# A nanobody against a SpoVT/AbrB family transcription regulator

The site on this SpoVT/AbrB family transcription regulator posed a mixed chemical problem. Built largely from β-strands, it set greasy side chains among charged groups and backbone available for hydrogen bonding. A binder had to cover the apolar patches without stranding polar groups away from water.

Target sequence (possibly one domain of the protein): MEESNMAEEVLLRFHAKISSGGRITLPETSRKYLKLKNGDFVKIRVKKVKFDESKLTIRRISEAVVYGKVASRGQITIPKHIMQALGLREGDIVEVDLLEFSYAPS

Starting nanobody: QVQLQESGGGLVQAGGSLRLSCATSTHLSLLFYMAWFRQAPGKEREFVAVLSTVFGATDYANSVKNRFTISRDNAKNTVYLQMNSLKPEDTAVYYCAASLDNTDYANSNEYGNWGQGTQVTVSS

In silico complex, binder last:
């Protein structure tokens, strides 16, 4: 059954390769546009995807919400328990929705 | 709104080569497809090549396979079309296009973001 029309708005969507330590990078152009800096907070939806090379499409398998802190060079850490729950590992490409952000107190 | 700007078109003799560039206003990871289309006078805009920008997979129109190569430079947010062994039939205005989502990548109607076009003229 479809969920209600109160679906959470996606501020931006991007794809990222998971690096060591479960890190993904919020693109620089997006960080500049949103004025996001080291220490700011984000709420993201991380989606496990499968890429179909014959059709050049993706299928979305599963997802989880992550509350994170923006680190140096725009890195956001996916917690180990989320990596395990989604079956994600270093080198996987994920689809990421930015749902919310806030600036750290000055 | 993704802004696209083509460059690199010009006049070239048959058998020659050109490299087109398409610079984007955003990081390629925010795009799903970058594609090249072309339109000759009096003809419909036709698919040439596509890159799945993050996943790196490509596809080409049969008429350009093994002659054209699409590639990218993530640091410059730019996609290229290397055109080799050019024929007079390749004469057209070349357009780059970008899609933000899973669509029919060969259908020009599925693209919401377009450059202004660059003329390629191949003389015999």
């Amino acid at each position: 059954m479809e969920e209600s029309n109160m679906a959470e708005e996606v501020l931006l969507r991007f794809h990222a390769k998971i690096s060591s330590g479960g890190r993904i990078t919020l693109p620089e152009t997006s960080r500049k546009y949103l004025k996001l800096k080291n220490g700011d907070f984000v709420k993201i939806r991380v989606k496990k995807v499968k890429f179909d090379e014959s059709k050049l499409t993706i299928r979305r398998i599963s997802e989880a919400v992550v509350y994170g802190k923006v680190a140096s060079r725009g890195q956001i850490t996916i917690p180990k328990h989320i990596m395990q729950a989604l079956g994600l590992r270093e080198g996987d490409i994920v689809e990421v929705d930015l749902l919310e952000f806030s600036y750290a107190p000055s | 709104q993704v802004q696209l700007q083509e460059s690199g078109g010009g006049l070239v003799q048959a058998g020659g080569s050109l490299r087109l560039s398409c610079a984007t206003s955003t990081h390629l990871s925010l795009l799903f497809y970058m594609a090249w289309f072309r339109q000759a006078p009096g003809k419909e805009r036709e698919f040439v090549a596509v890159l799945s920008t993050v996943f790196g997979a490509t596809d080409y129109a049969n008429s350009v396979k093994n002659r054209f190569t699409i590639s990218r430079d993530n640091a410059k947010n730019t996609v290229y079309l290397q055109m080799n062994s050019l024929k007079p039939e390749d004469t057209a205005v070349y357009y780059c296009a970008a899609s933000l989502d899973n669509t029919d990548y060969a259908n020009s109607n599925e693209y919401g973001n377009w450059g202004q076009g660059t003329q390629v003229t191949v003389s015999s």

All structures here were computed, and each outcome reflects a predicted interface rather than a measured affinity. Residues are numbered sequentially along each chain, not by an antibody scheme. In each round, a script applied one or more swaps to the incumbent, the best nanobody so far, and the variant was compared with it.

## 1. V54Q

Binder V54, in CDR2, lay against target H15 and I93. Glutamine there was predicted to impair binding severely. No reliable pose emerged, perhaps because a longer, polar side chain fitted poorly where a compact hydrocarbon had been.

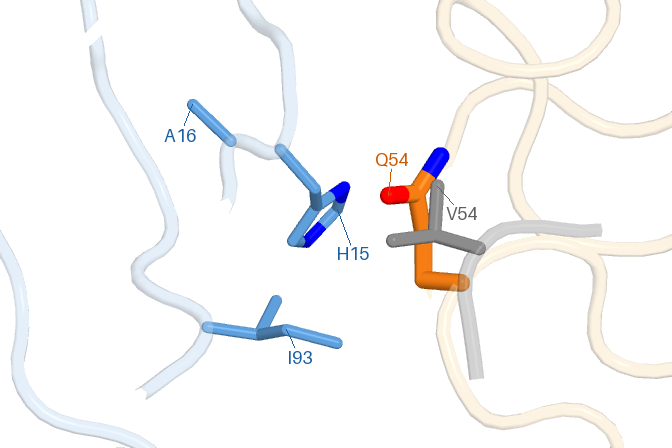
V54Q by target H15, A16 and I93, with the old side chain gray, the new one orange and target residues blue. Only one of the repeated predictions is pictured each time, with dashes for its possible hydrogen bonds; the discussion ignores those that don't recur across predictions.

## 2. L30V

In CDR1, binder L30 touched target F14 and P27. Shortening it to valine was predicted to improve binding, and L30V entered the incumbent. The valine rested on target L12 instead, suggesting that a smaller apolar group let the loop sit more comfortably.

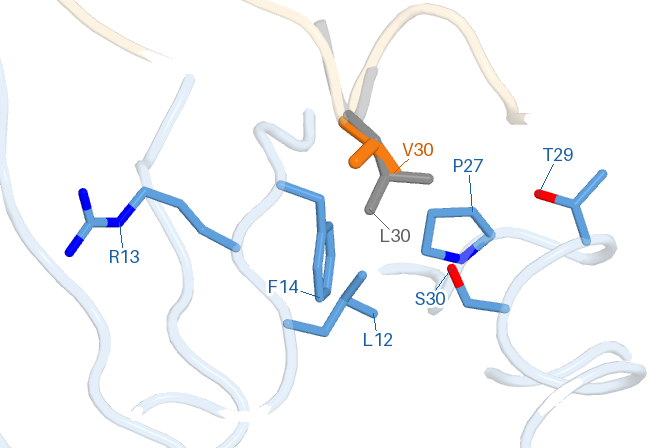
L30V among target L12, R13, F14, P27, T29 and S30.

## 3. V54L

Leucine replaced binder V54, the neighbor of target H15 and I93. The swap was predicted to be highly damaging. Leucine kept H15 but lost I93. Since glutamine had also fared badly, the position probably needed valine's short, branched shape as well as its hydrophobicity.

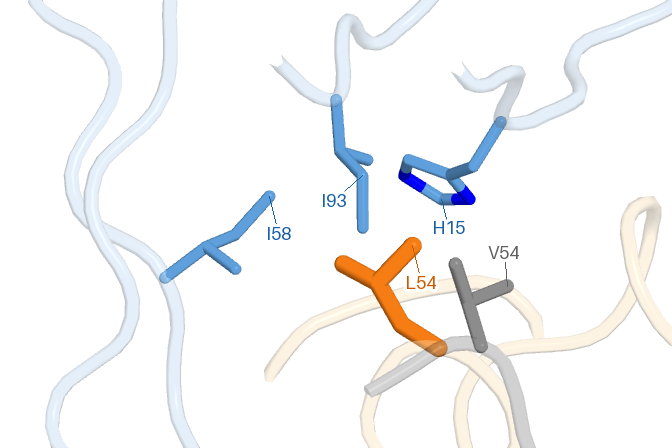
V54L with target H15, I58 and I93.

## 4. Y105A

Binder Y105, in CDR3, leaned on target L56. Cutting it back to alanine was predicted to impair binding heavily. The complex could not be modelled with confidence, plausibly because a methyl group could not cover the leucine as the ring had.

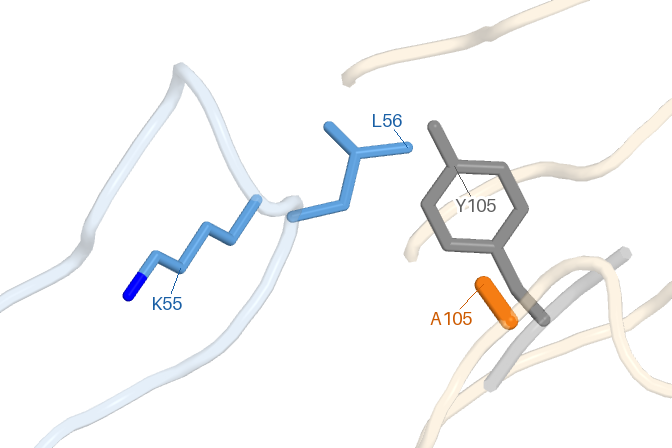
Y105A beside target K55 and L56.

## 5. S52G + Y105D

Binder S52 contacted target F51, and binder Y105 contacted target L56. Together, the swaps were predicted to be very damaging, and no dependable pose was found. Losing the ring may have sufficed, as in round 4, but the glycine's share could not be separated.

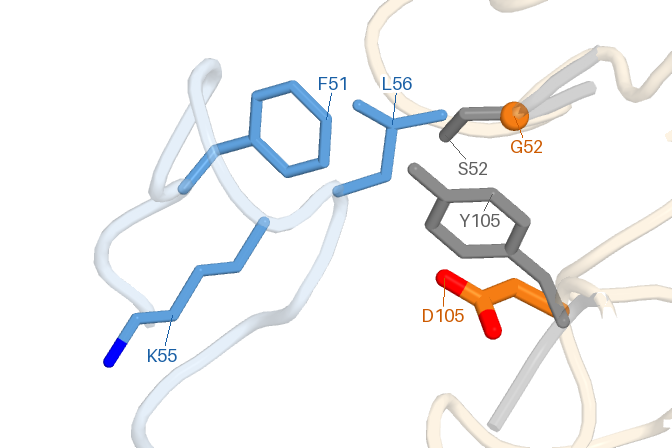
S52G + Y105D laid onto the earlier pose, with target F51, K55 and L56.

## 6. N102V

Binder N102 sat against target T57 and hydrogen-bonded to the backbone of target I58. A large loss of binding was predicted for valine. It only grazed target L56 and T57, and its side chain could not supply the hydrogen bond, a likely cause. Binder F32 also lost target T57, and binder D101 lost a salt bridge to target R13. New contacts from binder T26 and Y33 did not compensate.

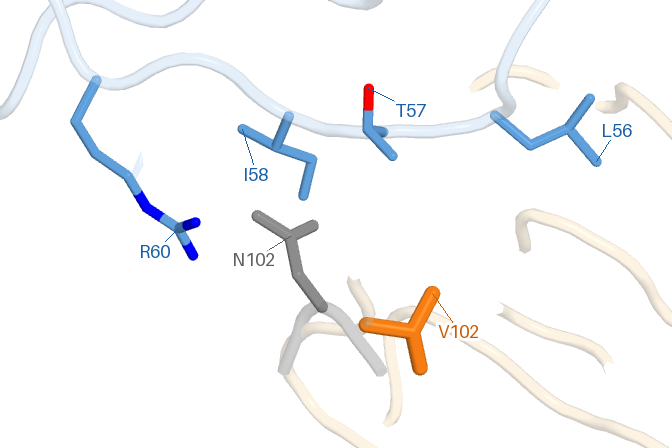
N102V near target L56, T57, I58 and R60.

## 7. S29V

Binder S29 formed a backbone-to-backbone hydrogen bond with target H15. Valine was predicted to impair binding. The bond survived and the side chain gained target P27, so the contacts did not explain the decline.

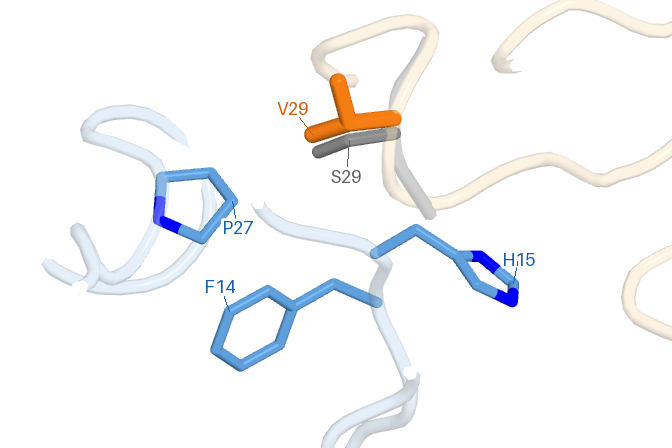
S29V with target F14, H15 and P27.

## 8. V30F

Phenylalanine took the place of binder V30, which rested on target L12. This was predicted to be strongly damaging. The ring reached target L12, F14, P27 and S30, but binder H27 lost its backbone hydrogen bond to target T29. The added bulk may have pushed CDR1 out of position despite the wider contact.

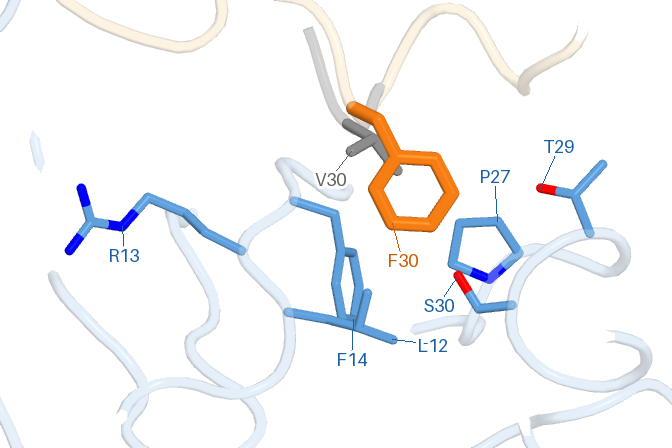
V30F among target L12, R13, F14, P27, T29 and S30.

## 9. S29G

This swap removed the side chain of binder S29, whose backbone paired with target H15. Binding was predicted to be badly impaired, and no credible pose remained. Glycine can make the same bond, but its flexibility may have loosened the loop. Serine had now outperformed both a larger and a smaller residue.

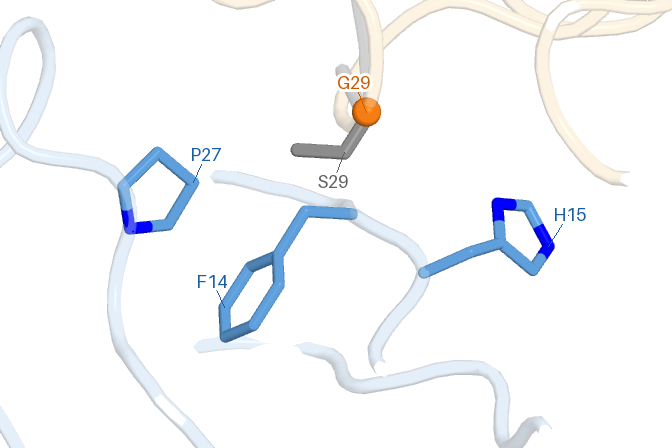
S29G laid onto the earlier pose, with target F14, H15 and P27.

## 10. V30F + S99A

Binder V30 touched target L12, while binder S99 had no stable target contact. The pair was predicted to impair binding greatly. The pose shifted, with binder F30 on target L12 and A99 still making no lasting contact. CDR2 gained target E53 and L56, but binder H27 and S29 lost their backbone hydrogen bonds, and H27 left target P27. S99A evidently did not rescue V30F.

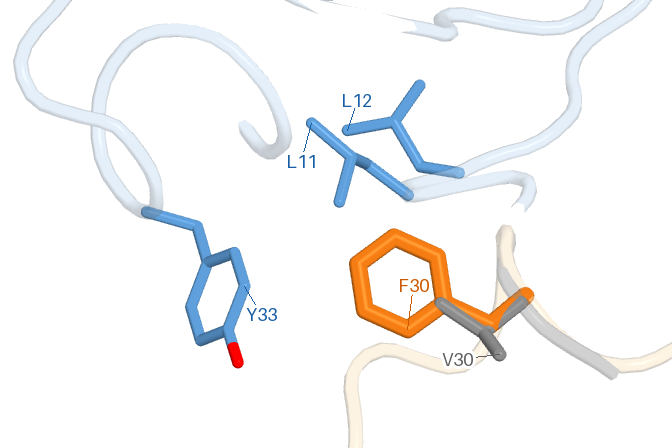
V30F with the old binder laid onto the new pose, near target L11, L12 and Y33.

## 11. V30T + F55L

Binder V30 met target L12, and binder F55 spanned target F51, I58 and I93. The combination was predicted to be severely damaging and gave no trustworthy pose. A hydroxyl on an apolar patch or the loss of a broad ring could have been responsible; neither swap was tested alone.

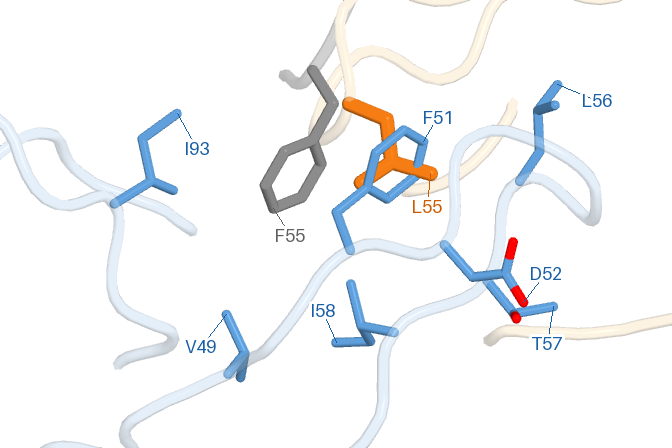
F55L laid onto the earlier pose, with target V49, F51, D52, L56, T57, I58 and I93.

## 12. Y33I

Binder Y33 lay against target L56 and hydrogen-bonded to its backbone. Isoleucine was predicted to be advantageous, so the incumbent now carried L30V + Y33I. The new side chain only brushed L56, but binder V50 gained that residue, binder V30 reached target P27, and binder T26 hydrogen-bonded to target T29. Removing the ring may have let neighboring residues settle closer.

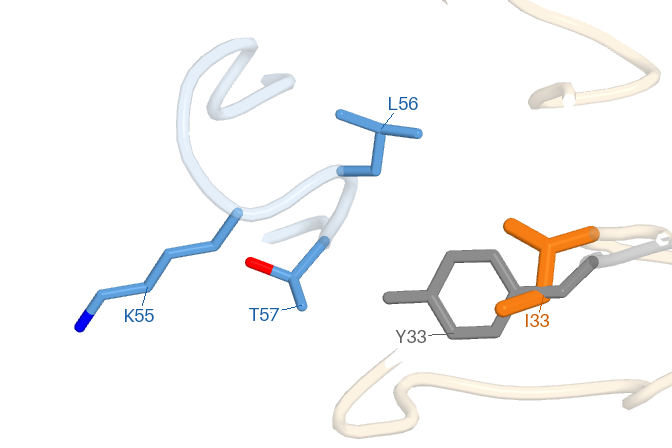
Y33I beside target K55, L56 and T57.

## 13. D101Y

Binder D101 formed salt bridges with target R13 and R60, though it also lay near the like-charged target E95. Tyrosine was predicted to impair binding drastically. No convincing pose was obtained, suggesting that pairing with the arginines outweighed any repulsion from the glutamate.

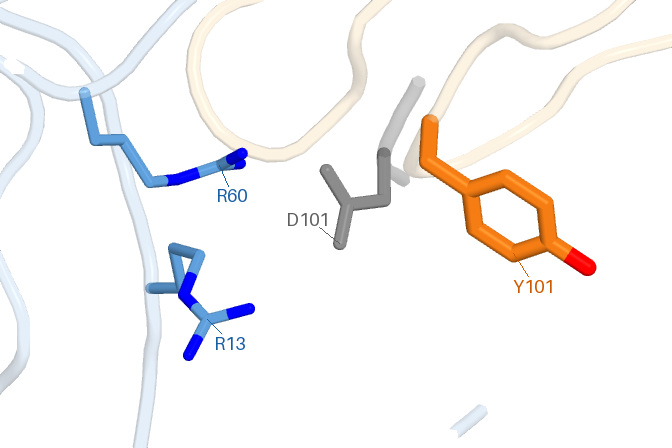
D101Y with target R13 and R60.

## 14. V30D

Binder V30 now contacted both target L12 and P27. Heavy damage to binding was predicted for aspartate. The complex had no reliable pose, probably because a carboxylate would have to shed water against apolar partners.

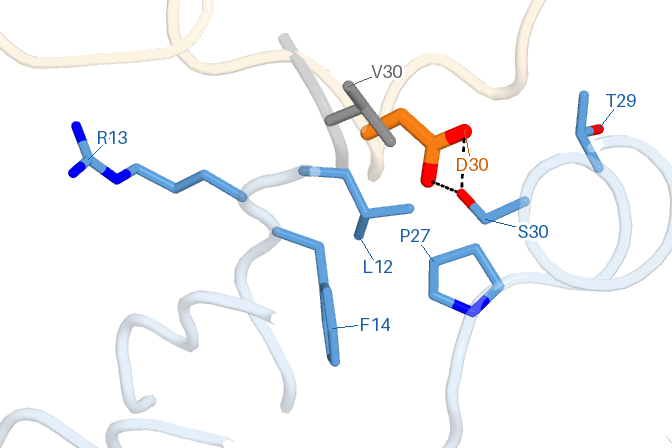
V30D among target L12, R13, F14, P27, T29 and S30.

## 15. A57L

Binder A57, in CDR2, nestled against target F51. Enlarging it to leucine was predicted to be highly damaging. The model gave no confident placement, consistent with too little room beside the target's ring.

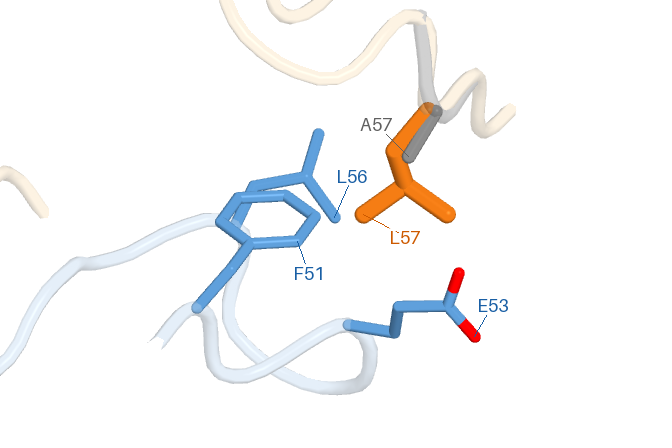
A57L laid onto the earlier pose, with target F51, E53 and L56.

## 16. V30S

Serine replaced binder V30, the partner of target L12 and P27. It was predicted to impair binding. The serine merely skimmed target R13, F14, P27 and S30. Binder S29 gained a backbone hydrogen bond to target H15, but binder F32 lost contact with that histidine. Serine was probably too small and polar to fill valine's place.

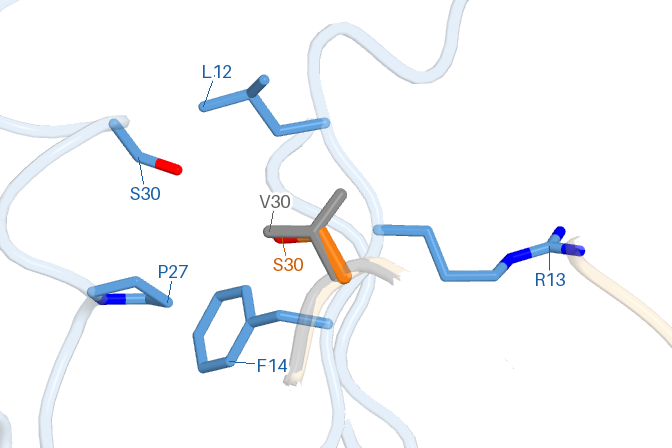
V30S near target L12, R13, F14, P27 and S30.

## 17. Y105F

Binder Y105 lay across target K55 and L56. Removing its hydroxyl was predicted to be damaging, though without the large drop seen for alanine in round 4. Phenylalanine kept both contacts, and binder S52 gained target L56. The ring seemed to do much of the work, but the contacts did not reveal why the hydroxyl helped.

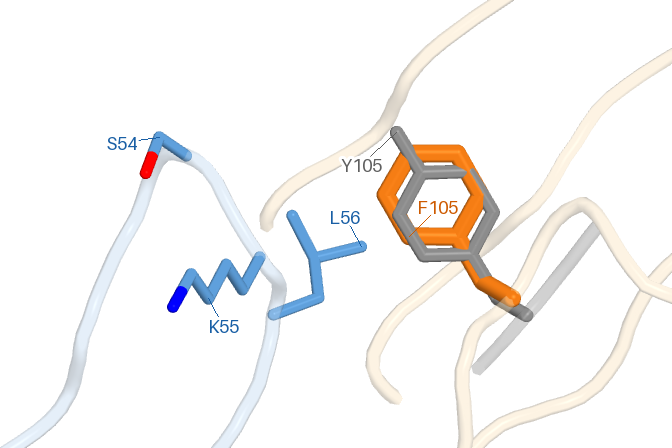
Y105F with target S54, K55 and L56.

## 18. S52A + A106R

Binder S52 touched target F51, whereas binder A106 had no consistent target contact. The two swaps were predicted to improve binding, and both joined the incumbent. Binder A52 stayed on F51, and R106 made no persistent contact. Binder F32 gained target F51, while binder F55 added target H15 and V49. A methyl group may have suited the aromatic surface better, but neither swap could be credited alone.

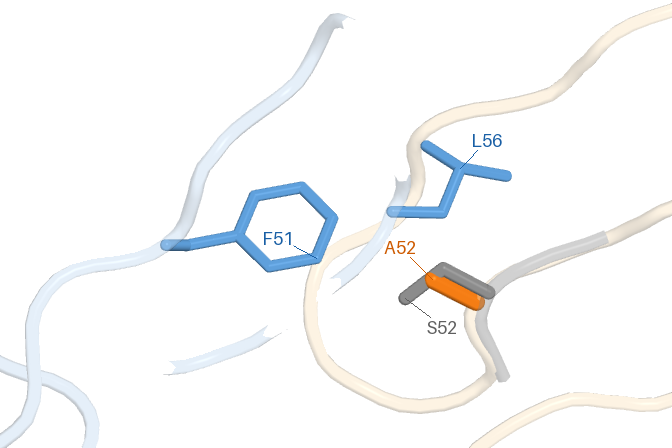
S52A beside target F51 and L56.

## The resulting design

The best design carried L30V + Y33I + S52A + A106R. It had a confidently modelled interface and was predicted to bind far better than the starting nanobody.

Final nanobody: QVQLQESGGGLVQAGGSLRLSCATSTHLSVLFIMAWFRQAPGKEREFVAVLATVFGATDYANSVKNRFTISRDNAKNTVYLQMNSLKPEDTAVYYCAASLDNTDYRNSNEYGNWGQGTQVTVSS

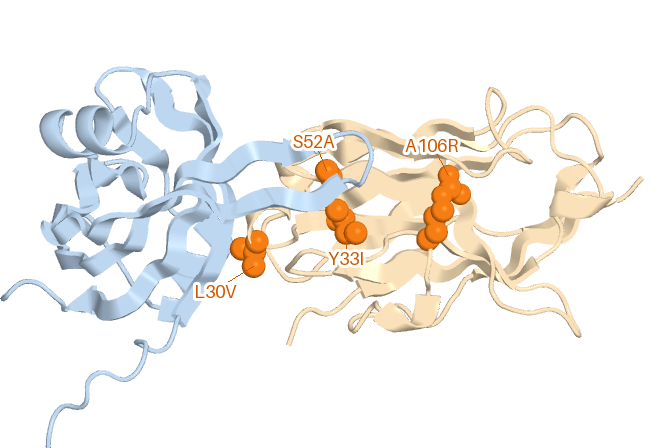
The final complex, with the target pale blue, the binder pale orange and side chains that differ from the start as orange spheres.

## What the target wanted

The predictions favored aromatic cover over the target's apolar strands. Binder F32 and F55 shared target H15, F51 and I58, although neither was varied alone, and binder Y105 covered target K55 and L56. Around them, compact apolar residues did best: binder V30 on target L12 and P27, V54 on target H15 and I93, and A57 on target F51. Binder A52 also met F51 but was tested only alongside R106. At binder position 33, isoleucine was preferred to tyrosine.

The favored polar contacts were specific: binder D101 between target R13 and R60, N102 bonded to the backbone of target I58, and the backbone of S29 paired with target H15. Binder T26 and H27 added hydrogen bonds to target T29.

The predictions argued against extra bulk at binder positions 30, 54 and 57, polar side chains at 30 and 54, and replacing S29, D101, N102 or Y105 with any residue tried. A side chain that touched more of the target was not necessarily better, and the favored swaps appeared to work through the fit of the loops as a whole.